Changing a nanobody against a RelE/ParE family toxin

An arginine projected from a strand near the start of the target, amid a site otherwise rich in acidic side chains. The target was a type II toxin-antitoxin system RelE/ParE family toxin from Actinomycetes, possibly one domain of it, and the binder was a nanobody.

Target sequence: MADVRFDSEPYVVYTELEKRVSSDLLAGIDDALDLLEEDPGDARVRRRSFRDGLWGIPVRDRIDDWLIVWEFHDTMPDAVVIRYLGTDPFA

Starting nanobody: QVQLQESGGGLVQAGGSLRLSCAASGQTSSIKGMGWFRQAPGKEREFVALIFWSDGETYYADSVQGRFTISRDNAETTVYLQMNSLKPEDTAVYYCAASERSYFRREDRYAYWGQGTQVTVSS

Modelled complex:
């Protein structure tokens, strides 16, 4: 299992999503983060690759597709860091 | 099994400060992080602050950022919540919680909970 950590900007995005009344988007993001916590080697959390070790998880939304971008922490071997959470800039 | 005990709650004037403590006992070696939640009358319980045990990294709710500070005792499994510039809307029962899993602001990550300590901020 891995520690899931956030950069400042994706953390703010996540907290803004929590302010919405019940959304399928937040539930999908939480499901993706649960998979990432359980096994960062799972293919479902490595659906896109941007460079060696930088992975993407697409999350569907009704209006826009969203993307979670993550990598292993520089110094903590059991931690992963969310580098980006937002609408998919490649869609 | 982990037992959590909060202390330090009470009545305070607006603008004042309080420091809450939470002592963990039992099988505490499995704890990866601890946090504080609060529940005001008629409201759902909400996240306040958390601290990762491995490196001391902290996260805060927007409503308390800059006013509250979570910290821990390196020698013991105890966390503190320093609450400054208190407002009447901070009135709530404050709960300490602990997790054996990787965690963030979600309640369902926390397996262990204290019984709560009342904080009342008078205007």
């Amino acid at each position: 299992m891995a520690d899931v950590r956030f950069d400042s900007e994706p953390y703010v995005v996540y907290t803004e999503l929590e302010k919405r009344v019940s959304s399928d988007l937040l539930a999908g993001i939480d499901d993706a983060l649960d998979l990432l916590e359980e096994d960062p080697g799972d293919a479902r959390v490595r659906r896109r690759s941007f460079r060696d070790g930088l992975w993407g998880i697409p999350v569907r939304d009704r209006i826009d597709d969203w993307l979670i971008v993550w990598e292993f922490h520089d110094t903590m071997p059991d931690a992963v860091v969310i580098r980006y959470l937002g609408t998919d800039p490649f869609a | 099994q982990v037992q959590l005990q909060e202390s330090g709650g009470g009545l305070v004037q607006a603008g004042g400060s309080l420091r809450l403590s939470c002592a963990a006992s039992g099988q505490t070696s499995s704890i990866k992080g601890m946090g504080w939640f609060r529940q005001a009358p008629g409201k759902e319980r909400e996240f306040v602050a958390l601290i990762f045990w491995s490196d001391g990294e902290t996260y805060y709710a927007d409503s308390v950022q800059g006013r509250f500070t979570i910290s821990r005792d390196n020698a013991e499994t105890t966390v503190y919540l320093q609450m400054n510039s208190l407002k009447p809307e901070d009135t709530a029962v404050y709960y300490c919680a602990a997790s054996e899993r990787s965690y963030f602001r979600r309640e369902d990550r926390y397996a262990y909970w204290g019984q709560g300590t009342q904080v009342t901020v008078s205007s």

Residues are numbered sequentially along each chain, not by an antibody scheme. All structures and outcomes here came from computation, and no affinity was measured.

That arginine, R5, was met in the starting model by the binder's CDR2 residues F52, S54, D55 and E57. The binder's CDR3 reached the target's strand residues D3 and V4 and helical surfaces bearing Y11, Y14, E18, D30, D34 and E37. Each step was made on the best design so far, called the parent, and compared with it.

The first step was S102->D in CDR3. The serine had hydrogen-bonded to the backbone of target A2 and V4, lain against D3 and E37, and bonded to E37 through its own backbone. The change was expected to reduce affinity and was dropped. The variant could not be placed reliably, but a carboxylate between the target's D3 and E37 would probably have been repelled.

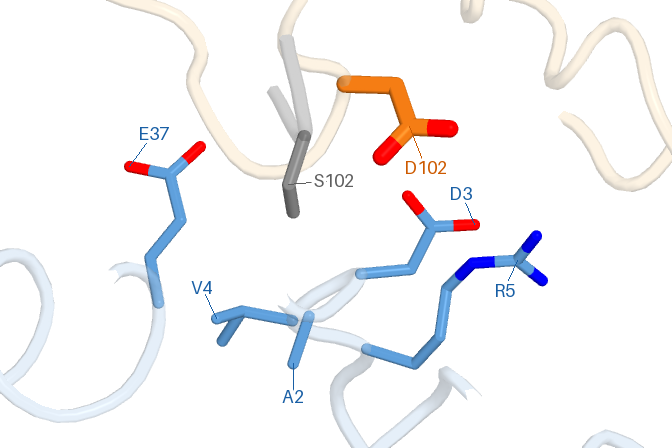
S102->D laid onto the parent's pose near target A2, D3, V4, R5 and E37, with the old side chain gray, the new one orange and target residues blue. Only one of the repeated predictions is pictured each time, with dashes for its possible hydrogen bonds; the text counts only contacts that most of the models share.

Next door in CDR3 came Y103->L, where the tyrosine had only grazed target V4 and E37. The prediction was for enhanced affinity, and this variant became the parent. Leucine rested against the target's V4, L33 and E37, suggesting that a compact nonpolar side chain fitted this partly hydrophobic patch better than the long phenol.

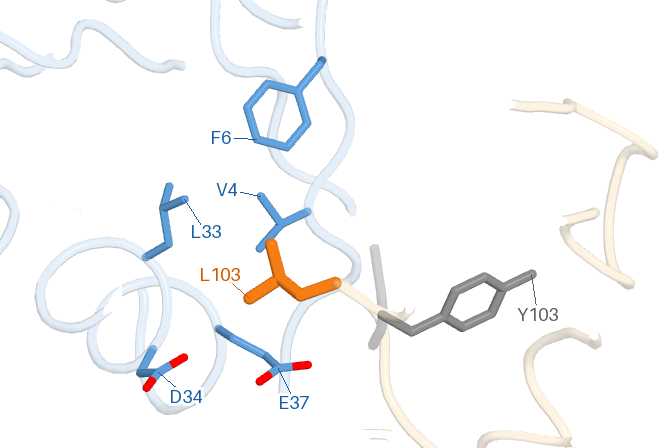
Y103->L with target V4, F6, L33, D34 and E37.

Step three combined S54->Y in CDR2 with R101->N and R109->N in CDR3. S54 had hydrogen-bonded to target R5, R101 had touched M1 and formed a salt bridge with E37, and R109 had bridged to D34 and E37. Together these changes were expected to reduce affinity greatly, and none was kept. No dependable pose emerged. Removing positive charge opposite an acidic helix was a plausible cause, as was crowding the target's R5, but the effects could not be separated.

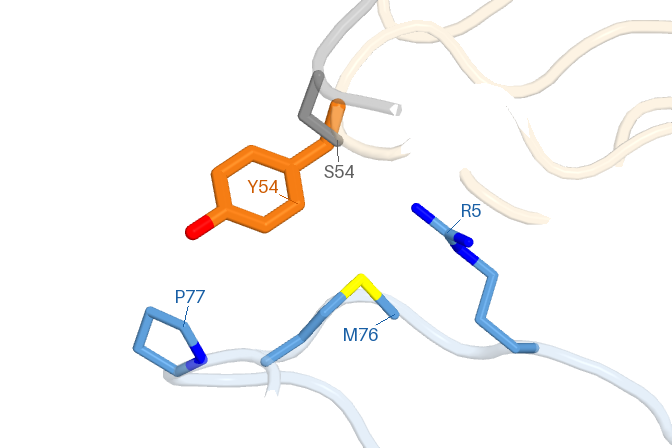
S54->Y with target R5, M76 and P77.

R105->K altered a CDR3 arginine that had lain along target Y11, Y14, T15 and E18, with a hydrogen bond to Y11 and a salt bridge to E18. Predicted affinity fell, so arginine stayed. Lysine kept the salt bridge and touched Y11 and T15, but lost the hydrogen bond and the packing with Y14 and E18. Charge alone seemed insufficient where a flat guanidinium group could also cover the helix surface.

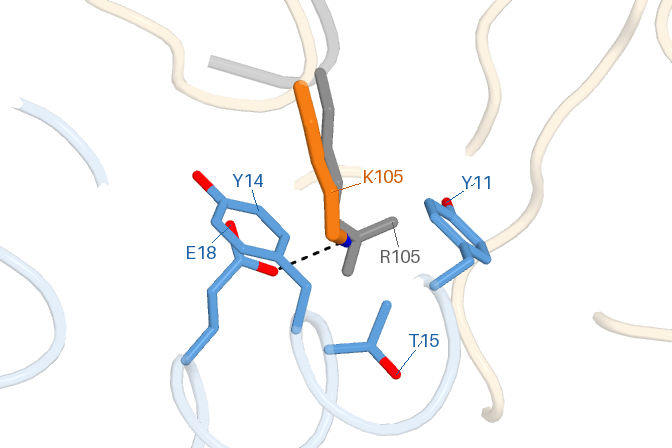
R105->K with target Y11, Y14, T15 and E18.

In CDR2, Y59->H replaced a tyrosine that had leaned on target Y11 and hydrogen-bonded to the backbone of F6. Histidine was expected to enhance affinity and was carried forward. It kept only the Y11 contact. Elsewhere, binder R101 gained a salt bridge to target D34, L103 reached F6 and R106 reached E18, while Y60 lost its bond to Y11, S102 its bond to A2 and R101 its packing with E37. Any benefit may have come from this wider resettling.

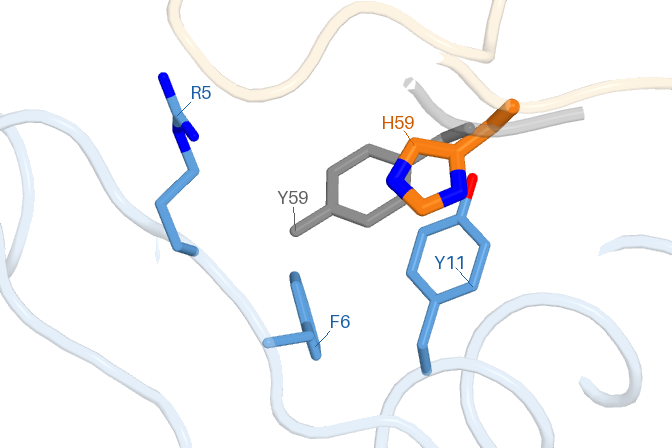
Y59->H with target R5, F6 and Y11.

Step six joined F52->L in CDR2 to S102->T and R109->Y in CDR3. F52 had rested on target R5, S102 had touched D3 and hydrogen-bonded to V4 and E37, and R109 was then paired with D30 and D34. A large reduction in affinity was predicted, and the parent stood. The variant had no trustworthy pose. It had given up an aromatic face and a positive charge while adding bulk at position 102, and any of these might have mattered.

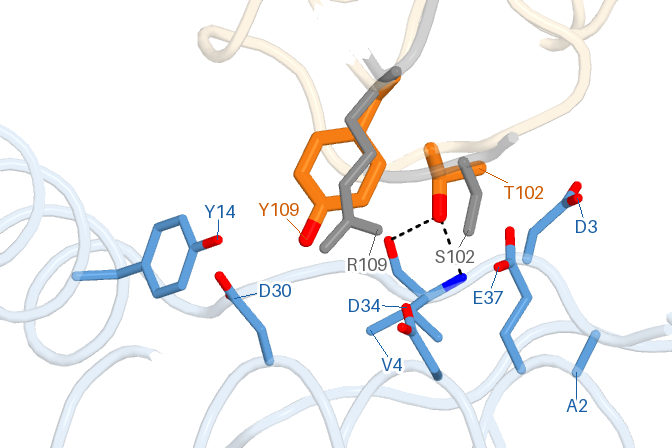
S102->T and R109->Y with target A2, D3, V4, Y14, D30, D34 and E37.

W53->L changed a CDR2 tryptophan that had no lasting contact with the target. This was expected to enhance affinity, and it entered the parent. Leucine made no lasting contact either, so the contacts did not explain the gain.

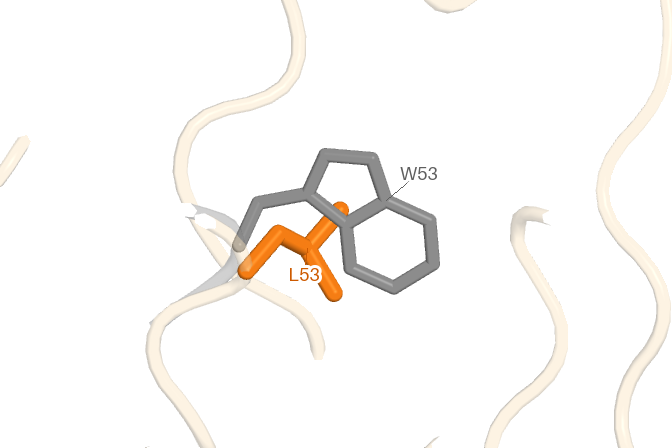
W53->L, with no target residue close enough to be drawn.

D108->E lengthened a CDR3 side chain that likewise had no steady hold on the target. Expected affinity was essentially unchanged, and aspartate was retained. Glutamate also stayed clear. New salt bridges appeared from binder K32 to target E37 and from R106 to E18, showing that a model could gain contacts without improving.

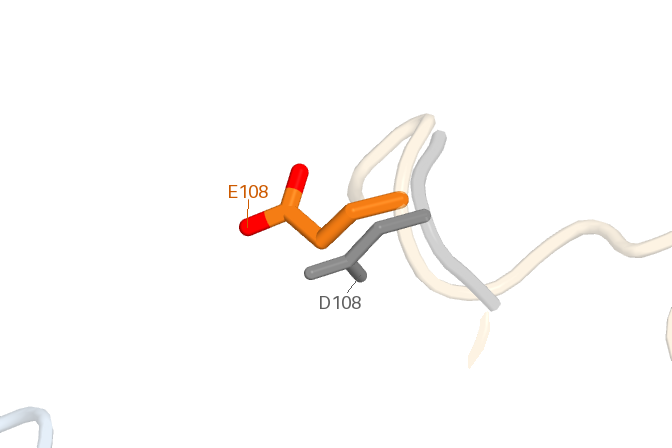
D108->E, with no target residue close enough to be drawn.

Step nine tried S102->T alone. The serine had touched target D3 and hydrogen-bonded to E37 and the backbone of V4. This small change was expected to reduce affinity sharply and was discarded. Threonine preserved all those contacts, and binder R106 even gained packing with target D30, so the contacts offered no explanation. Perhaps the branched side chain strained the loop in a tight space. This change alone could have accounted for the loss in step six.

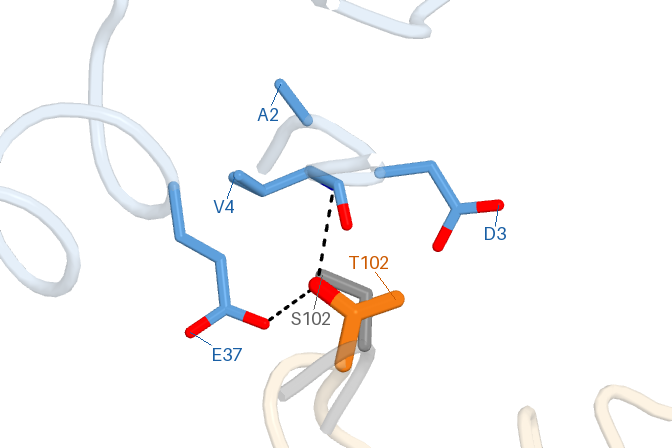
S102->T with target A2, D3, V4 and E37.

T58->A and H59->Y in CDR2 were then tried with D108->E in CDR3. Of the old residues, only H59 had steadily touched the target, at Y11. Predicted affinity dropped steeply, and the set was left behind. Y59 lay against target Y11 without regaining its bond to F6, while A58 and E108 made no steady contact. Binder K32 gained a salt bridge to target E37, R106 gained bonds to Y14 and E18, and D62 moved away from the like-charged E16. None of this accounted for the loss.

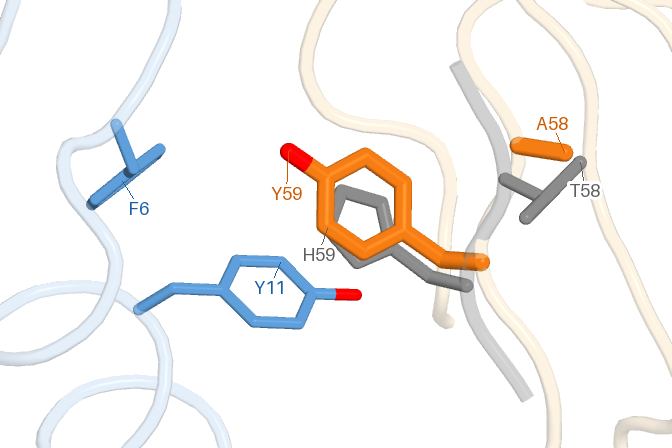
H59->Y and T58->A with target F6 and Y11.

Step eleven paired T58->A and H59->Y with L103->P in CDR3. T58 had made no steady contact, H59 had touched target Y11, and L103 had nestled against V4, F6 and L33. The combination was expected to enhance affinity greatly, and all three changes passed into the parent.

The pose shifted. Y59 kept its contact with target Y11 and regained the bond to the F6 backbone, binder Y60 bonded to Y11 again, and F52 reached D3. Binder S102 traded a hydrogen bond to target E37 for packing. Neither A58 nor P103 steadily touched the target. The contrast with step ten pointed toward proline, whose ring restricts the backbone and might have shaped CDR3 favorably, although this step did not isolate it.

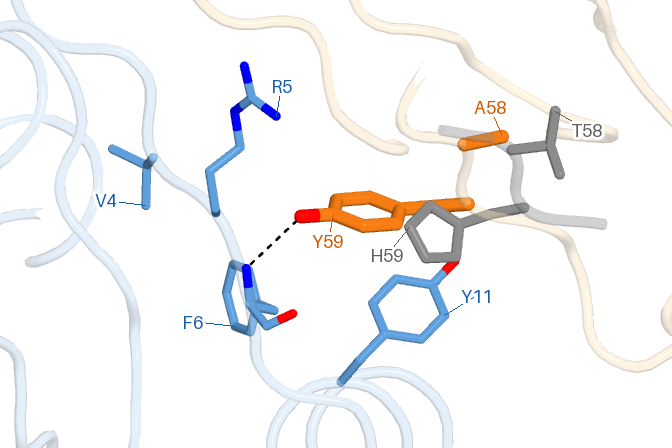
H59->Y and T58->A with target V4, R5, F6 and Y11.

Y59->H in CDR2 came next, together with S102->A and R105->A in CDR3. Y59 had engaged target F6 and Y11, S102 had engaged D3, V4 and E37, and R105 had spanned Y11, Y14, T15 and E18. Affinity was expected to fall substantially, so the parent was kept. H59 touched only Y11, A102 only V4, and A105 only T15 and, through its backbone, Y11. Binder F47 and L50 moved against the target's Y11 helix, but K32 and F52 lost D3, and Y60 lost Y11. Stripping polar contacts from CDR3 probably hurt, though no single change could be blamed.

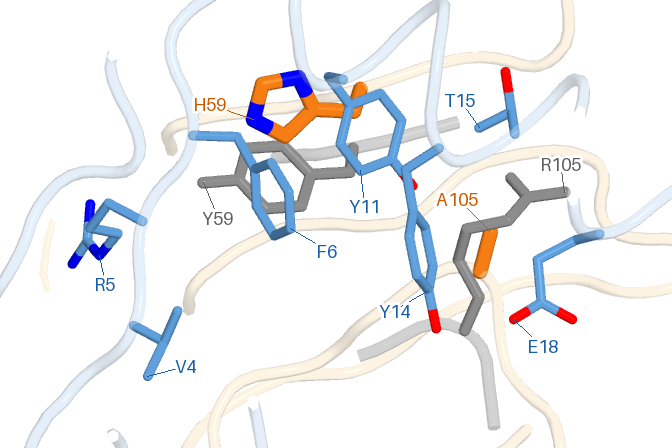
R105->A and Y59->H with target V4, R5, F6, Y11, Y14, T15 and E18.

In CDR1, K32->R replaced a lysine that had formed a salt bridge with target D3. The prediction barely moved, and lysine remained. Arginine made the same bridge, while binder F104 lost touch with target Y11. Either positive side chain appeared adequate here.

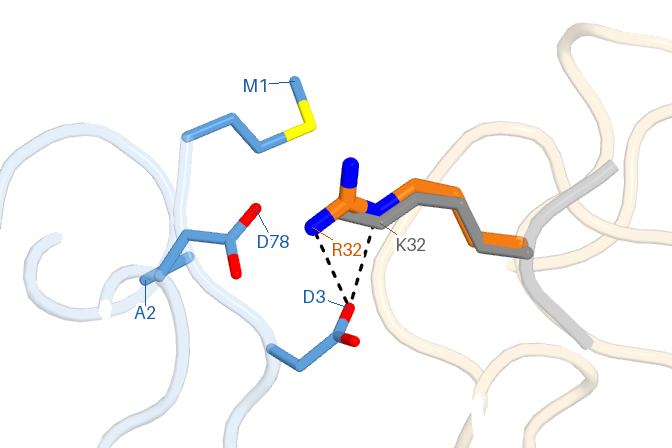
K32->R with target M1, A2, D3 and D78.

Y59->L removed the CDR2 ring that had touched target Y11 and bonded to the F6 backbone. It was expected to leave affinity about the same and was not adopted. Leucine kept the Y11 contact without the bond, and binder K32 gained a hydrogen bond to the backbone of target M1. As with histidine in step five, the bond to F6 seemed dispensable.

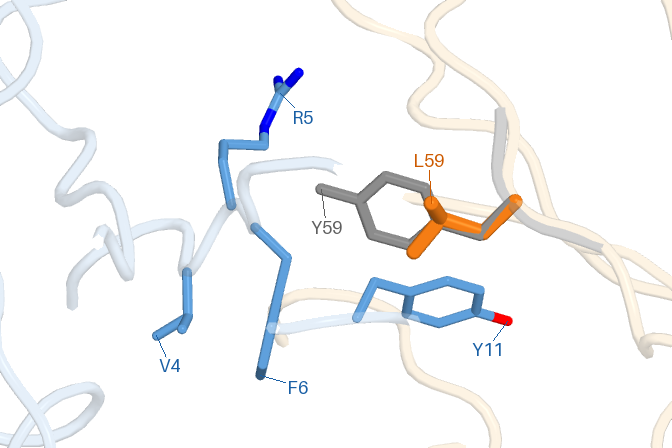
Y59->L with target V4, R5, F6 and Y11.

R106->K changed a CDR3 arginine that had lain against target D30 and bridged to D34. No appreciable difference in affinity was predicted, so the parent continued. Lysine formed its salt bridge with D30 instead. The neighboring acids apparently offered alternative partners for a flexible positive side chain.

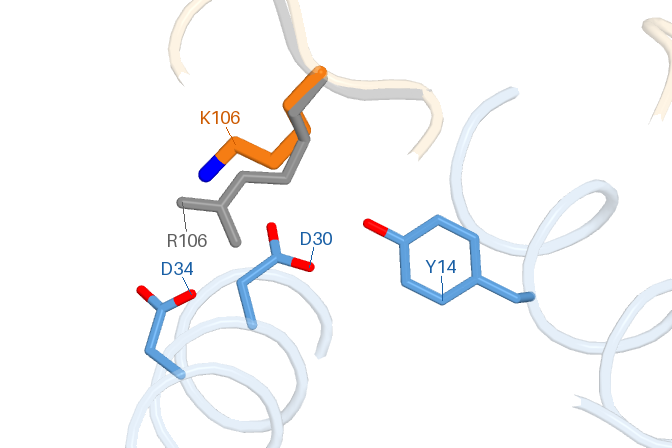
R106->K with target Y14, D30 and D34.

P103->S replaced the CDR3 proline, which had no steady target contact. Serine was expected to reduce affinity severely, and proline stayed. Serine made no steady contact either, but binder R101 lost its salt bridge to target D34, while D62 gained packing with K19. This single change supported the inference that proline worked by shaping the loop.

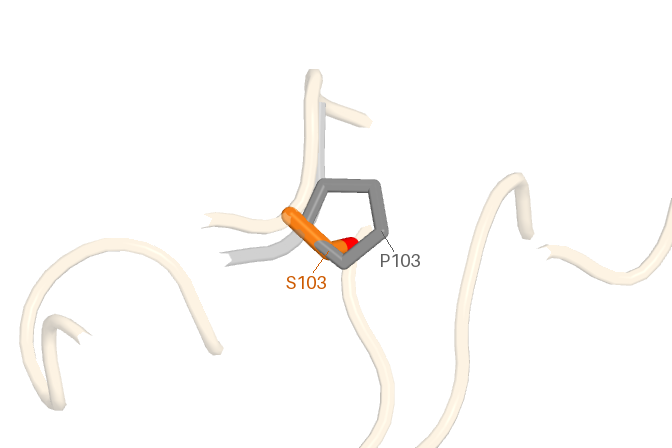
P103->S, with no target residue close enough to be drawn.

R109->P changed the CDR3 arginine that had formed salt bridges with target D34 and E37. The model predicted a large reduction in affinity, and the change was set aside. Proline had no steady contact with the target, and binder F104 slipped off target Y11. Lost charge pairing was a likely reason, though proline may also have distorted the backbone.

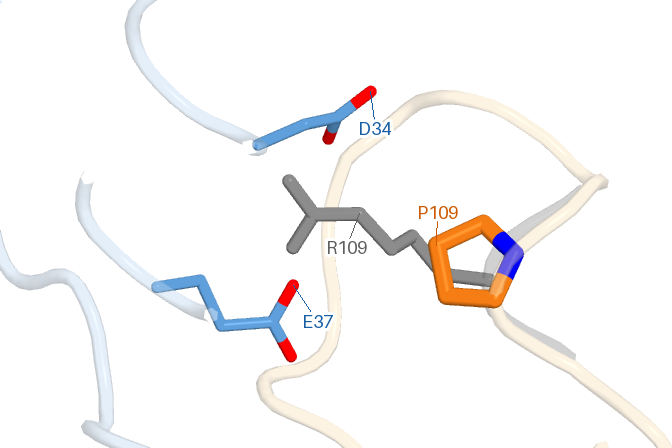
R109->P with target D34 and E37.

The best design was the one from step eleven, differing from the start by W53->L, T58->A and Y103->P. Its interface was confidently modelled, and it was expected to have far greater affinity than the starting nanobody, although none of its new side chains steadily touched the target.

Final nanobody: QVQLQESGGGLVQAGGSLRLSCAASGQTSSIKGMGWFRQAPGKEREFVALIFLSDGEAYYADSVQGRFTISRDNAETTVYLQMNSLKPEDTAVYYCAASERSPFRREDRYAYWGQGTQVTVSS

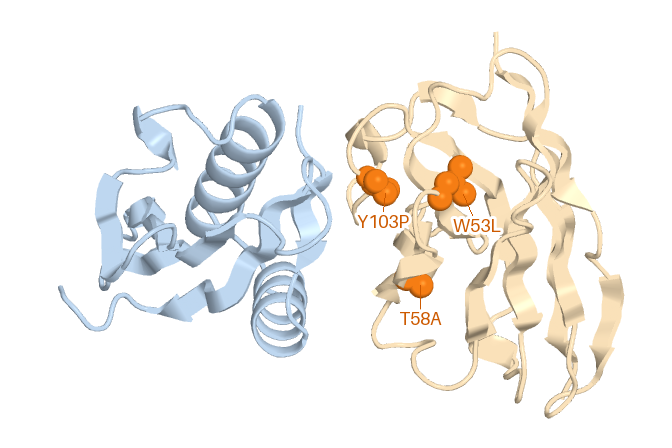
The final complex, with the target pale blue, the binder pale orange and side chains that differ from the start as orange spheres.

The predictions favored a binder that met the target's acids with positive charge: R101 and R109 toward D34 and E37, and lysine or arginine at positions 32 and 106, toward D3 and the D30/D34 pair respectively. Binder position 105 called for arginine, lying along target Y11, Y14 and T15 and pairing with E18. Target R5 was held by binder F52, S54, D55 and E57, though none of these was changed alone. The target's aromatic F6, Y11 and Y14 were covered by binder F104, with tyrosine, leucine or, in an earlier parent, histidine at position 59 also resting on Y11.

Within CDR3, the predictions favored a small, unbranched serine at 102 beside the target's strand, followed by proline at 103. They weighed against aspartate or threonine at 102, serine at 103, lysine at 105 and proline in place of R109.